Engineer: The target is a response regulator from Maricaulis: MRAFDLSRLNILLLDDSHSIRVVLKTLLRGLGVSRIYESRDSEEALVTARLCRPDLVLLDHDLGMSSGLEAIRRFRDPVHSPDAGLPIIFLAPPSLPHLARAAESAGADAILPKPVNAATLGQRIDHLMRTGSRCDAPAFSRSA

The starting binder is an antibody Fv: VH: EVTLKESGPALVKPTQTLTLTCTFSGFPLSDDFMFVGWIRQPPGKALEWLANIDSNDEKEYNPSLKNRLTISKDTSKNQVVLTMTNMDPVDTATYYCARGIISKFDVWGQGTMVTVSS VL: DIQMTQSPSSLSASVGDRVTITCLASEDLGGVLAWYQQKPGKAPKLLIYAASRLQSGVPSRFSGSGSGTDYTLTISSLQPEDFATYYCQQSGTDSITFGGGTKVEIK

Backbone model:
């Protein structure tokens, strides 16, 4: 099975912390991802998703003034979301297992333990893009 | 291939302590969000969860049995051990160990029947 | 401690029938619910997790739905290998609880 080409992906980061977004961008760029969009809260993320059509979202469990779980629910609400099937990778500390369970049920497609490392991030993105969570079409056919 | 196998005594007398060992292979209990749990089933009855232990040595117990249960692990041997004190004939059941990930038990052992009688 | 009520406790059905099994929780589970199949003398087998997600290798005739306190397992067209006992399991709280089981028998 061939590895998925990560350089063609549009990735949206949803994290309220600038310093964490810098770390995540560094990891993603090391994996070959060149198109990375940033957002601090779910409202900004939904606007960005509507305009930029990312292939997936990296979504932190803690958005400061709101929770990452509520952000997942907003992305999965077809009334408000531009793409209710958008792949979501949820970032959560392993010390909070109930959070991972709640995220899985809320609609996260994958859950990664914090702290994130390049190897597991790359493997999870590759797996998610190859298996797809979208109903009808490959999520990554957008590179034209 | 992921496998788990339960081992321990088939017969225990009332008041004795039961010790069960789960030996697993095909995965290290070192991945985040992964755990091993124990579930029992009395003959002809429903499944009952007993305890979980995760890769960080965090433990959860069935509240109704918490004072009788101890769960531990030996990562170097790929083993999880359950101890249940003060056994009674109502504890007669098939005991399973299972691998858990996040919210579910995705791989189960074959189970071991434990009979408690004098 | 959470009470899980499965219904019916048993049912009889024919090959090809649509079968539905319900699981009611005493508290909101937030969708953190799994379904298992168990045949006599065998360990349970995971079918559905997170209320509606199909486990790898499970036939698509199995589906799960529900939210809050009410959950349903559906078998769209019953096959001979589907005669078994089915259990729901919650892990949406600090403990894990199984339902009482539903035995599906051949008519």
């Amino acid at each position: 099975m061939r590895a998925f080409d990560l350089s063609r992906l549009n990735i949206l980061l949803l994290d309220d912390s600038h310093s964490i977004r810098v770390v995540l961008k560094t990891l993603l760029r090391g994996l070959g991802v060149s198109r990375i969009y940033e957002s601090r809260d779910s409202e900004e993320a939904l606007v960005t998703a509507r305009l930029c059509r990312p292939d997936l979202v990296l979504l932190d469990h803690d958005l400061g003034m709101s929770s990452g779980l509520e952000a997942i629910r907003r992305f999965r609400d077809p009334v408000h979301s531009p793409d209710a099937g958008l792949p979501i990778i949820f970032l959560a500390p392993p010390s909070l297992p109930h959070l991972a369970r709640a995220a899985e049920s809320a609609g996260a497609d994958a859950i990664l333990p914090k702290p994130v490392n390049a190897a597991t991030l790359g493997q999870r993105i590759d797996h998610l893009m190859r298996t797809g969570s979208r109903c009808d079409a490959p999520a990554f056919s957008r590179s034209a | 291939e992921v496998t788990l196998k339960e081992s321990g005594p088939a017969l225990v007398k009332p008041t004795q302590t039961l010790t069960l060992t789960c030996t697993f292979s095909g995965f290290p209990l070192s991945d985040d969000f992964m755990f091993v749990g124990w579930i029992r089933q009395p003959p002809g009855k429903a499944l009952e969860w007993l305890a979980n232990i995760d890769s960080n040595d965090e433990k959860e117990y069935n509240p109704s049995l918490k004072n009788r249960l101890t769960i531990s692990k030996d990562t170097s041997k790929n083993q999880v051990v359950l101890t249940m004190t003060n056994m009674d004939p109502v504890d007669t059941a098939t005991y399973y160990c299972a691998r858990g990930i996040i919210s579910k038990f995705d791989v189960w052992g074959q189970g071991t029947m434990v009979t408690v009688s004098s | 401690d959470i009470q899980m009520t499965q219904s019916p406790s048993s049912l009889s059905a024919s090959v090809g029938d649509r079968v539905t099994i319900t699981c009611l929780a005493s508290e909101d589970l937030g969708g953190v619910l799994a379904w298992y199949q168990q045949k006599p003398g065998k360990a349970p087998k995971l079918l559905i997790y997170a209320a509606s997600r199909l486990q790898s290798g499970v036939p698509s005739r199995f589906s799960g739905s529900g939210s809050g306190t009410d959950y349903t397992l559906t078998i769209s067209s019953l096959q001979p290998e589907d005669f078994a006992t089915y259990y729901c399991q919650q892990s949406g709280t600090d403990s894990i609880t199984f339902g009482g089981g539903t035995k599906v028998e051949i008519k």

Which site are we considering?

Analyst: It spans helical residues Arg73, Pro97, His98, Ala100, Arg101, Ala102, Glu104 and Ser105, strand residues Ala92, Ile111 and Pro113, and nearby loops. Target residues have no prefix, while H: and L: mark the binder's heavy and light chains, each numbered sequentially. All structures and outcomes here are computed, not measured.

Engineer: If you tried L:arginine 53 to threonine, in CDR-L2, what would you anticipate?

Analyst: The start has no reliable pose, so its contacts are unknown. I'd expect a decline in binding. This variant has no clear pose to explain why.

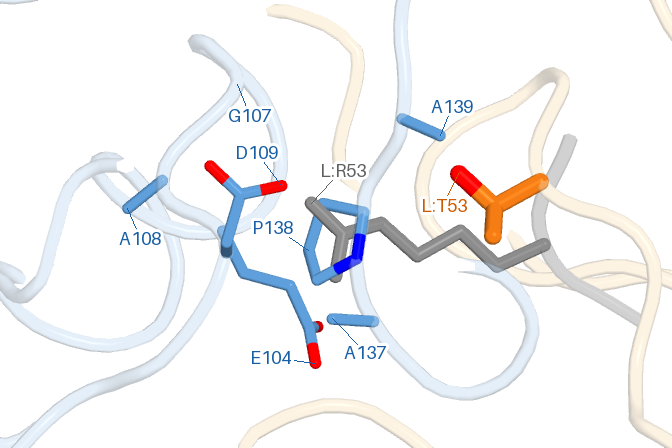
L:arginine 53 to threonine, with the old side chain gray, the new one orange, and target residues including Glu104 and Ala108 blue. These views use one predicted model apiece and draw its polar contacts as dashes; the text follows the consensus of the predictions, so the two can differ.

Engineer: Is binding lost with H:phenylalanine 33 to isoleucine, in CDR-H1?

Analyst: Yes, it's predicted to decline. The aromatic ring may matter, but the pose is too uncertain to tell.

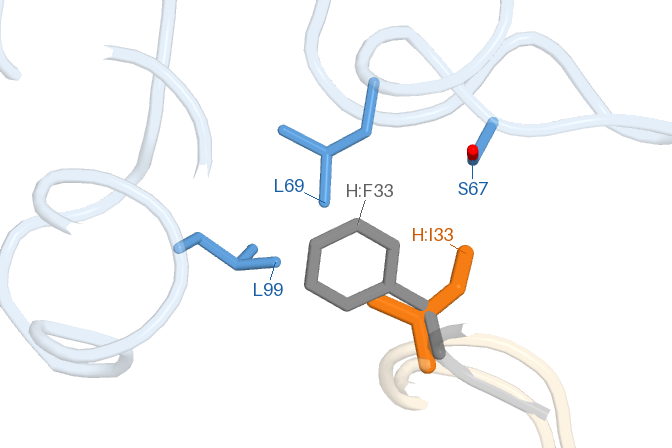
H:phenylalanine 33 to isoleucine with Ser67, Leu69 and Leu99, the old binder overlaid on the new pose.

Engineer: Is H:serine 103 to asparagine, in CDR-H3, favourable or unfavourable?

Analyst: Unfavourable, in the prediction. A small hydroxyl becomes a bulkier amide, with no dependable contacts to interpret.

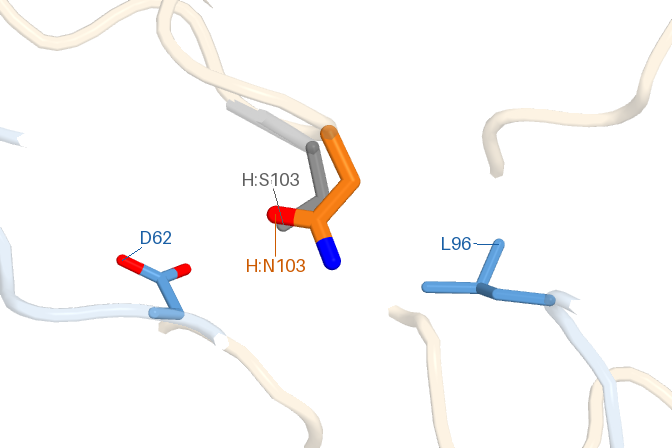
H:serine 103 to asparagine with Asp62 and Leu96, overlaid on the new pose.

Engineer: What would you anticipate from H:isoleucine 102 to phenylalanine, in CDR-H3, with L:glycine 31 to glutamate, in CDR-L1?

Analyst: A predicted decline. The pair adds bulk and negative charge, but the placement stays uncertain, and this variant can't separate their effects.

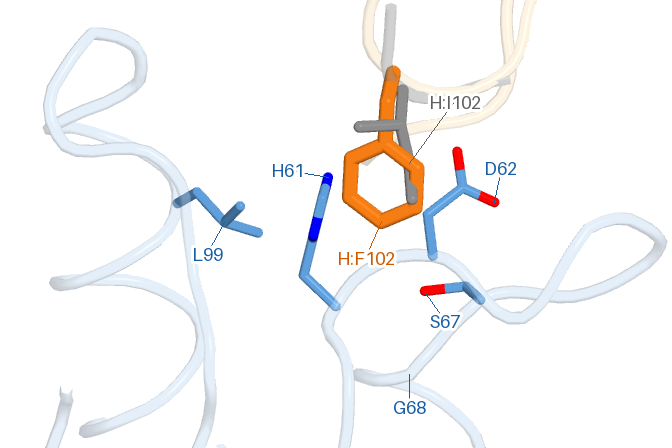
H:isoleucine 102 to phenylalanine with His61, Asp62 and Leu99, overlaid on the new pose.

Engineer: Is binding lost with L:valine 32 to threonine, in CDR-L1?

Analyst: Yes, modelled binding declines. Threonine is similar in shape but more polar, which might be the cost, though no trustworthy pose confirms it.

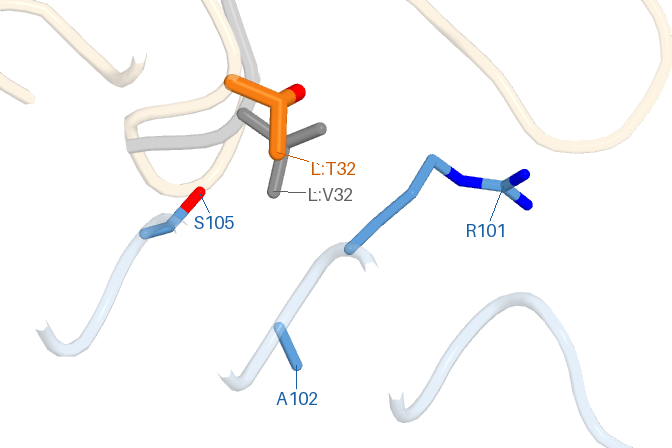
L:valine 32 to threonine, shown with Arg101, Ala102 and Ser105.

Engineer: Is H:isoleucine 102 to tyrosine favourable alongside the framework mutation L:tyrosine 49 to histidine?

Analyst: The pair is predicted to be unfavourable. The pose is unresolved, and neither mutation can be singled out.

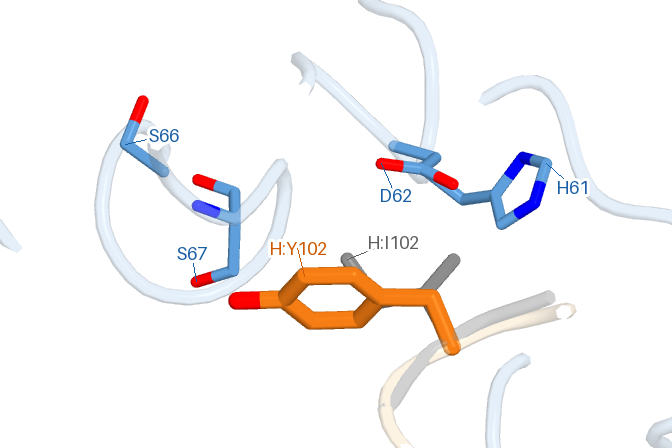
H:isoleucine 102 to tyrosine with His61, Asp62 and Ser67, overlaid on the new pose.

Engineer: What would you expect from H:lysine 104 to tyrosine, in CDR-H3?

Analyst: Weaker predicted binding. A flexible, positive side chain becomes a neutral ring, so the charge may be useful, but no partner can be assigned here.

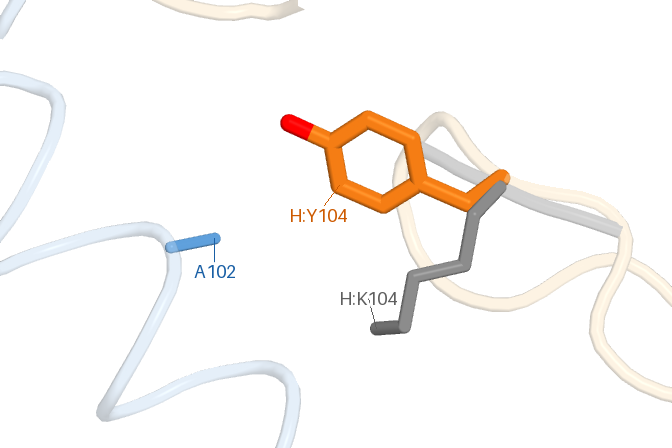
H:lysine 104 to tyrosine with Ala102, overlaid on the new pose.

Engineer: Is binding lost with H:isoleucine 102 to phenylalanine alone?

Analyst: Yes, computed binding declines. Phenylalanine is therefore a liability even without the glutamate, though the structural cause is unclear.

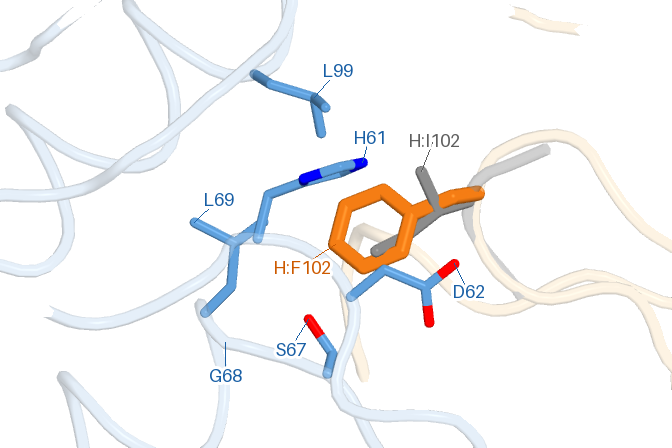
H:isoleucine 102 to phenylalanine with His61, Leu69 and Leu99, overlaid on the new pose.

Engineer: Favourable or unfavourable: H:isoleucine 102 to tyrosine with L:serine 91 to glutamine, in CDR-L3?

Analyst: Predicted unfavourable, again without a settled pose. Every variant with a ring replacing H:Ile102 fares worse, suggesting an aliphatic preference, although tyrosine never appears alone. The start remains the running best.

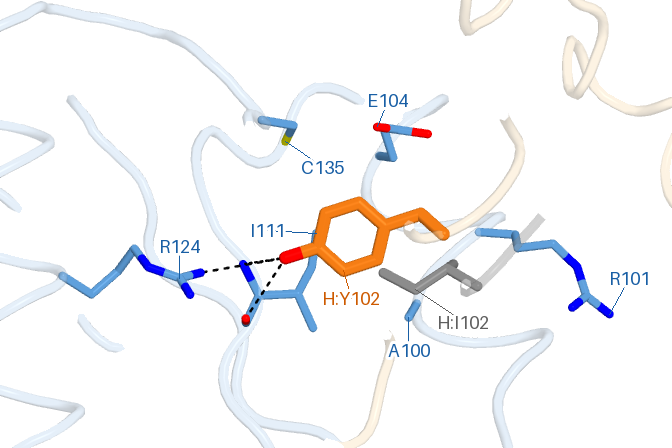
H:isoleucine 102 to tyrosine, shown with Ala100, Arg101, Glu104 and Ile111.

Engineer: If you tried L:isoleucine 96 to tryptophan, in CDR-L3, what would you anticipate?

Analyst: A large predicted improvement. The binder now takes a definite pose, with L:Trp96 lying against Arg101. A broad, electron-rich indole suits arginine's flat, positive group, which may anchor the complex. This becomes the running best.

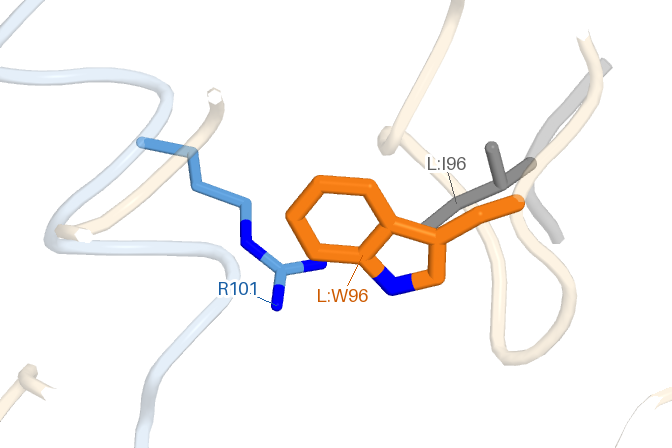
L:isoleucine 96 to tryptophan, shown with Arg101.

Engineer: In that design, L:Arg53 hydrogen-bonds to the backbone of Glu104 and Ala108. Is binding lost with L:arginine 53 to lysine?

Analyst: No, it's predicted to be about the same. Lysine makes the same bonds. A long, positive donor seems sufficient, consistent with the shorter threonine faring worse earlier. The running best keeps arginine.

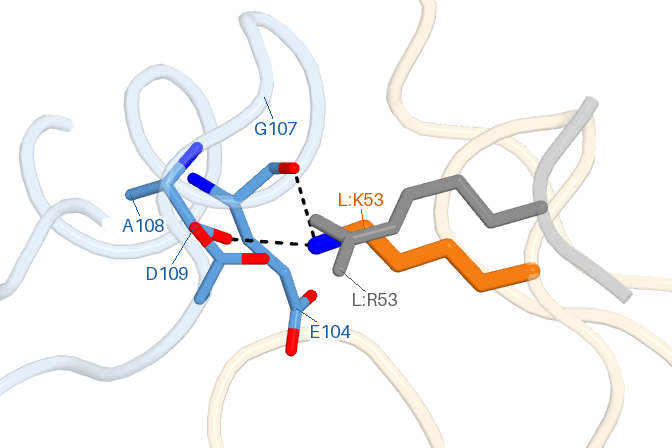
L:arginine 53 to lysine, shown with Glu104, Gly107, Ala108 and Asp109.

Engineer: H:Ser103 rests against Arg101 and hydrogen-bonds to Glu104. Is H:serine 103 to asparagine favourable or unfavourable in this background?

Analyst: Strongly unfavourable, in the prediction. The binder no longer has a reliable pose. The amide is probably too large for the space the hydroxyl occupies.

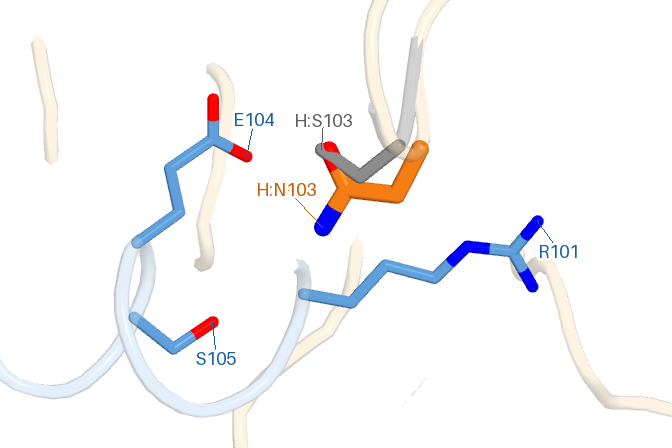
H:serine 103 to asparagine with Arg101, Glu104 and Ser105, overlaid on the earlier pose.

Engineer: At that same contact, what would you anticipate from H:serine 103 to aspartate?

Analyst: A steep predicted decline, with the pose again uncertain. Aspartate could repel Glu104, but neutral asparagine also fares badly, so size or hydrogen-bond geometry is the likelier shared cause. Serine stays.

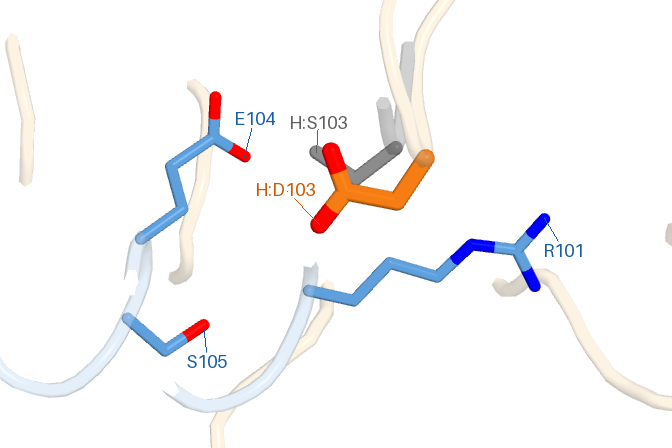
H:serine 103 to aspartate with Arg101, Glu104 and Ser105, overlaid on the earlier pose.

Engineer: L:Gly30 in CDR-L1 only grazes Ser105, and L:Gly92 in CDR-L3 brushes His98. Is binding lost with L:glycine 30 to aspartate plus L:glycine 92 to tyrosine?

Analyst: No, predicted binding improves. L:Asp30 forms a salt bridge with Arg73, and its backbone hydrogen-bonds to Ser105, while L:Tyr92 still hardly meets His98. The charge pair is a plausible reason, but neither mutation is isolated. Both enter the running best.

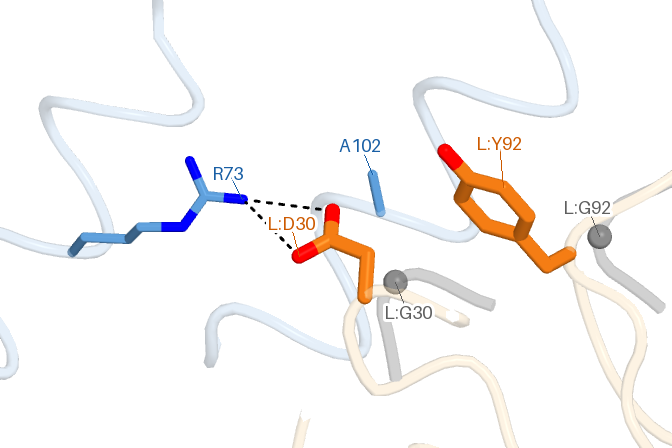
L:glycine 30 to aspartate and L:glycine 92 to tyrosine, shown with Arg73 and Ala102.

Engineer: L:Val32 sits against Arg101. Is L:valine 32 to alanine favourable or unfavourable?

Analyst: Unfavourable, as modelled. Alanine leaves Arg101 and just skims Ser105. Arg101 also loses its contact with L:Trp96 and its hydrogen bond to the H:Ile102 backbone, and L:Asp94 loses its bond to His98. Valine's nonpolar bulk may hold Arg101 in place, which also fits the threonine result. Valine stays.

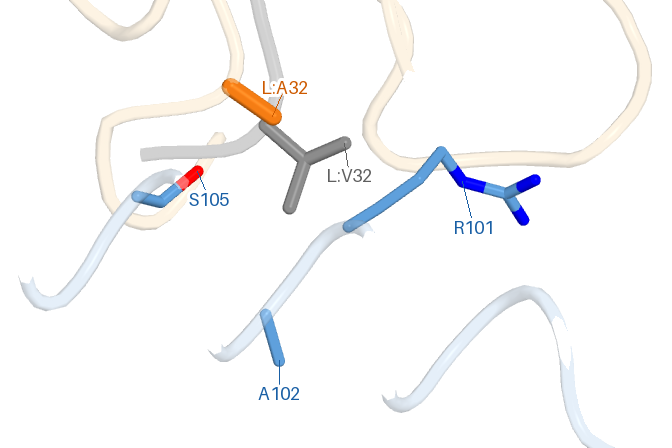
L:valine 32 to alanine, shown with Arg101, Ala102 and Ser105.

Engineer: L:Ala50 in CDR-L2 nestles against Glu104 and Ser105, and L:Tyr92 lightly contacts His98. What would you anticipate from L:alanine 50 to lysine with L:tyrosine 92 to glutamine?

Analyst: A large predicted decline, leaving no dependable pose. Lysine may crowd the helix despite the nearby negative charge, though losing the tyrosine could contribute. Neither mutation is kept.

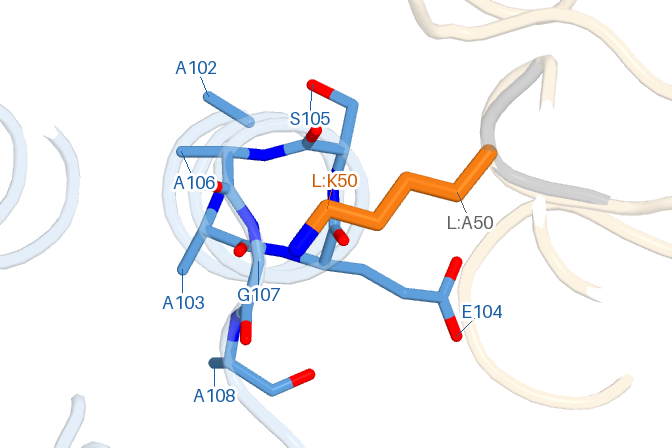
L:alanine 50 to lysine with Glu104, Ser105 and their neighbours, overlaid on the earlier pose.

Engineer: H:Phe35 in CDR-H1 has no consistent target contact. Is binding lost with H:phenylalanine 35 to tyrosine?

Analyst: No, it's predicted to strengthen. H:Tyr35 hydrogen-bonds to Arg101, presumably through its added hydroxyl, and H:Phe33 gains contact with Pro97. That apparently outweighs losing the hydrogen bonds from the L:Asp30 backbone to Ser105 and from L:Asp94 to His98. This becomes the running best.

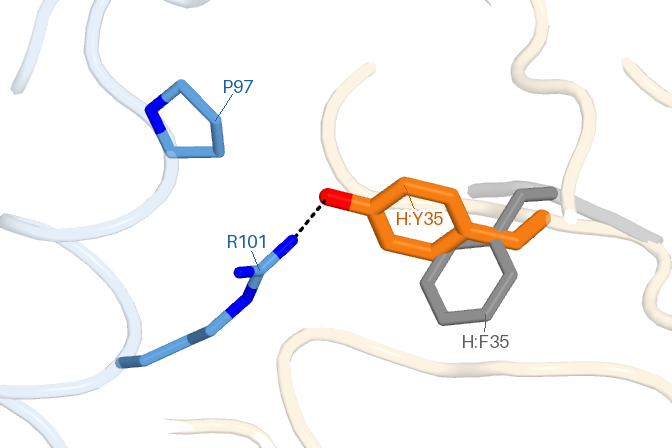
H:phenylalanine 35 to tyrosine, shown with Pro97 and Arg101.

Engineer: Which design is best overall?

Analyst: The one carrying L:Trp96, L:Asp30, L:Tyr92 and H:Tyr35. Its interface is confidently modelled, and its predicted binding is far better than the start's. Its sequence is: VH: EVTLKESGPALVKPTQTLTLTCTFSGFPLSDDFMYVGWIRQPPGKALEWLANIDSNDEKEYNPSLKNRLTISKDTSKNQVVLTMTNMDPVDTATYYCARGIISKFDVWGQGTMVTVSS VL: DIQMTQSPSSLSASVGDRVTITCLASEDLDGVLAWYQQKPGKAPKLLIYAASRLQSGVPSRFSGSGSGTDYTLTISSLQPEDFATYYCQQSYTDSWTFGGGTKVEIK

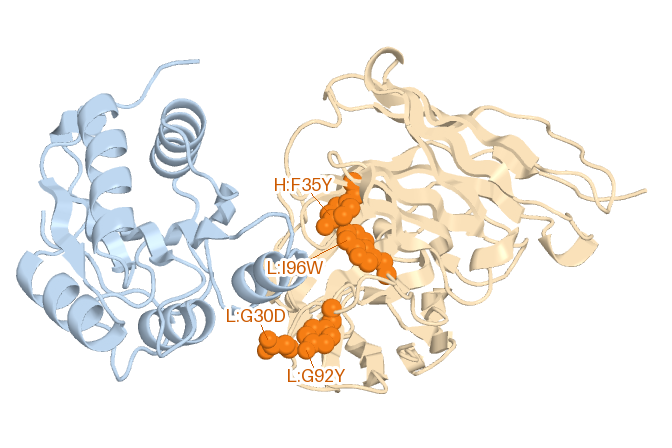
The whole final complex, with the target pale blue, the binder pale orange, and side chains that differ from the start as orange spheres.

Engineer: What does this target want from a binder?

Analyst: The predictions favour surrounding Arg101, with a large aromatic at L:Trp96, nonpolar bulk at L:Val32, a hydroxyl at H:Tyr35 and a salt bridge from L:Asp94. The backbones of H:Ile102, L:Ser91 and L:Thr93 add hydrogen bonds to it.

Glu104 takes a small hydroxyl at H:Ser103 and a positive charge at H:Lys104, while its backbone accepts a long donor, either L:Arg53 or lysine. H:Phe33 spreads its ring over the nonpolar patch around Pro94, Pro97 and Ile111, with aliphatic H:Ile102 alongside. Acidic L:Asp30 pairs with Arg73, though its benefit is seen only together with L:Tyr92.

The predictions argue against asparagine or aspartate in place of H:Ser103, a smaller or more polar replacement for L:Val32, and probably a long side chain in place of L:Ala50. With less structural support, they also disfavour a ring replacing H:Ile102, removing the ring of H:Phe33, and giving up the charge of H:Lys104 or L:Arg53.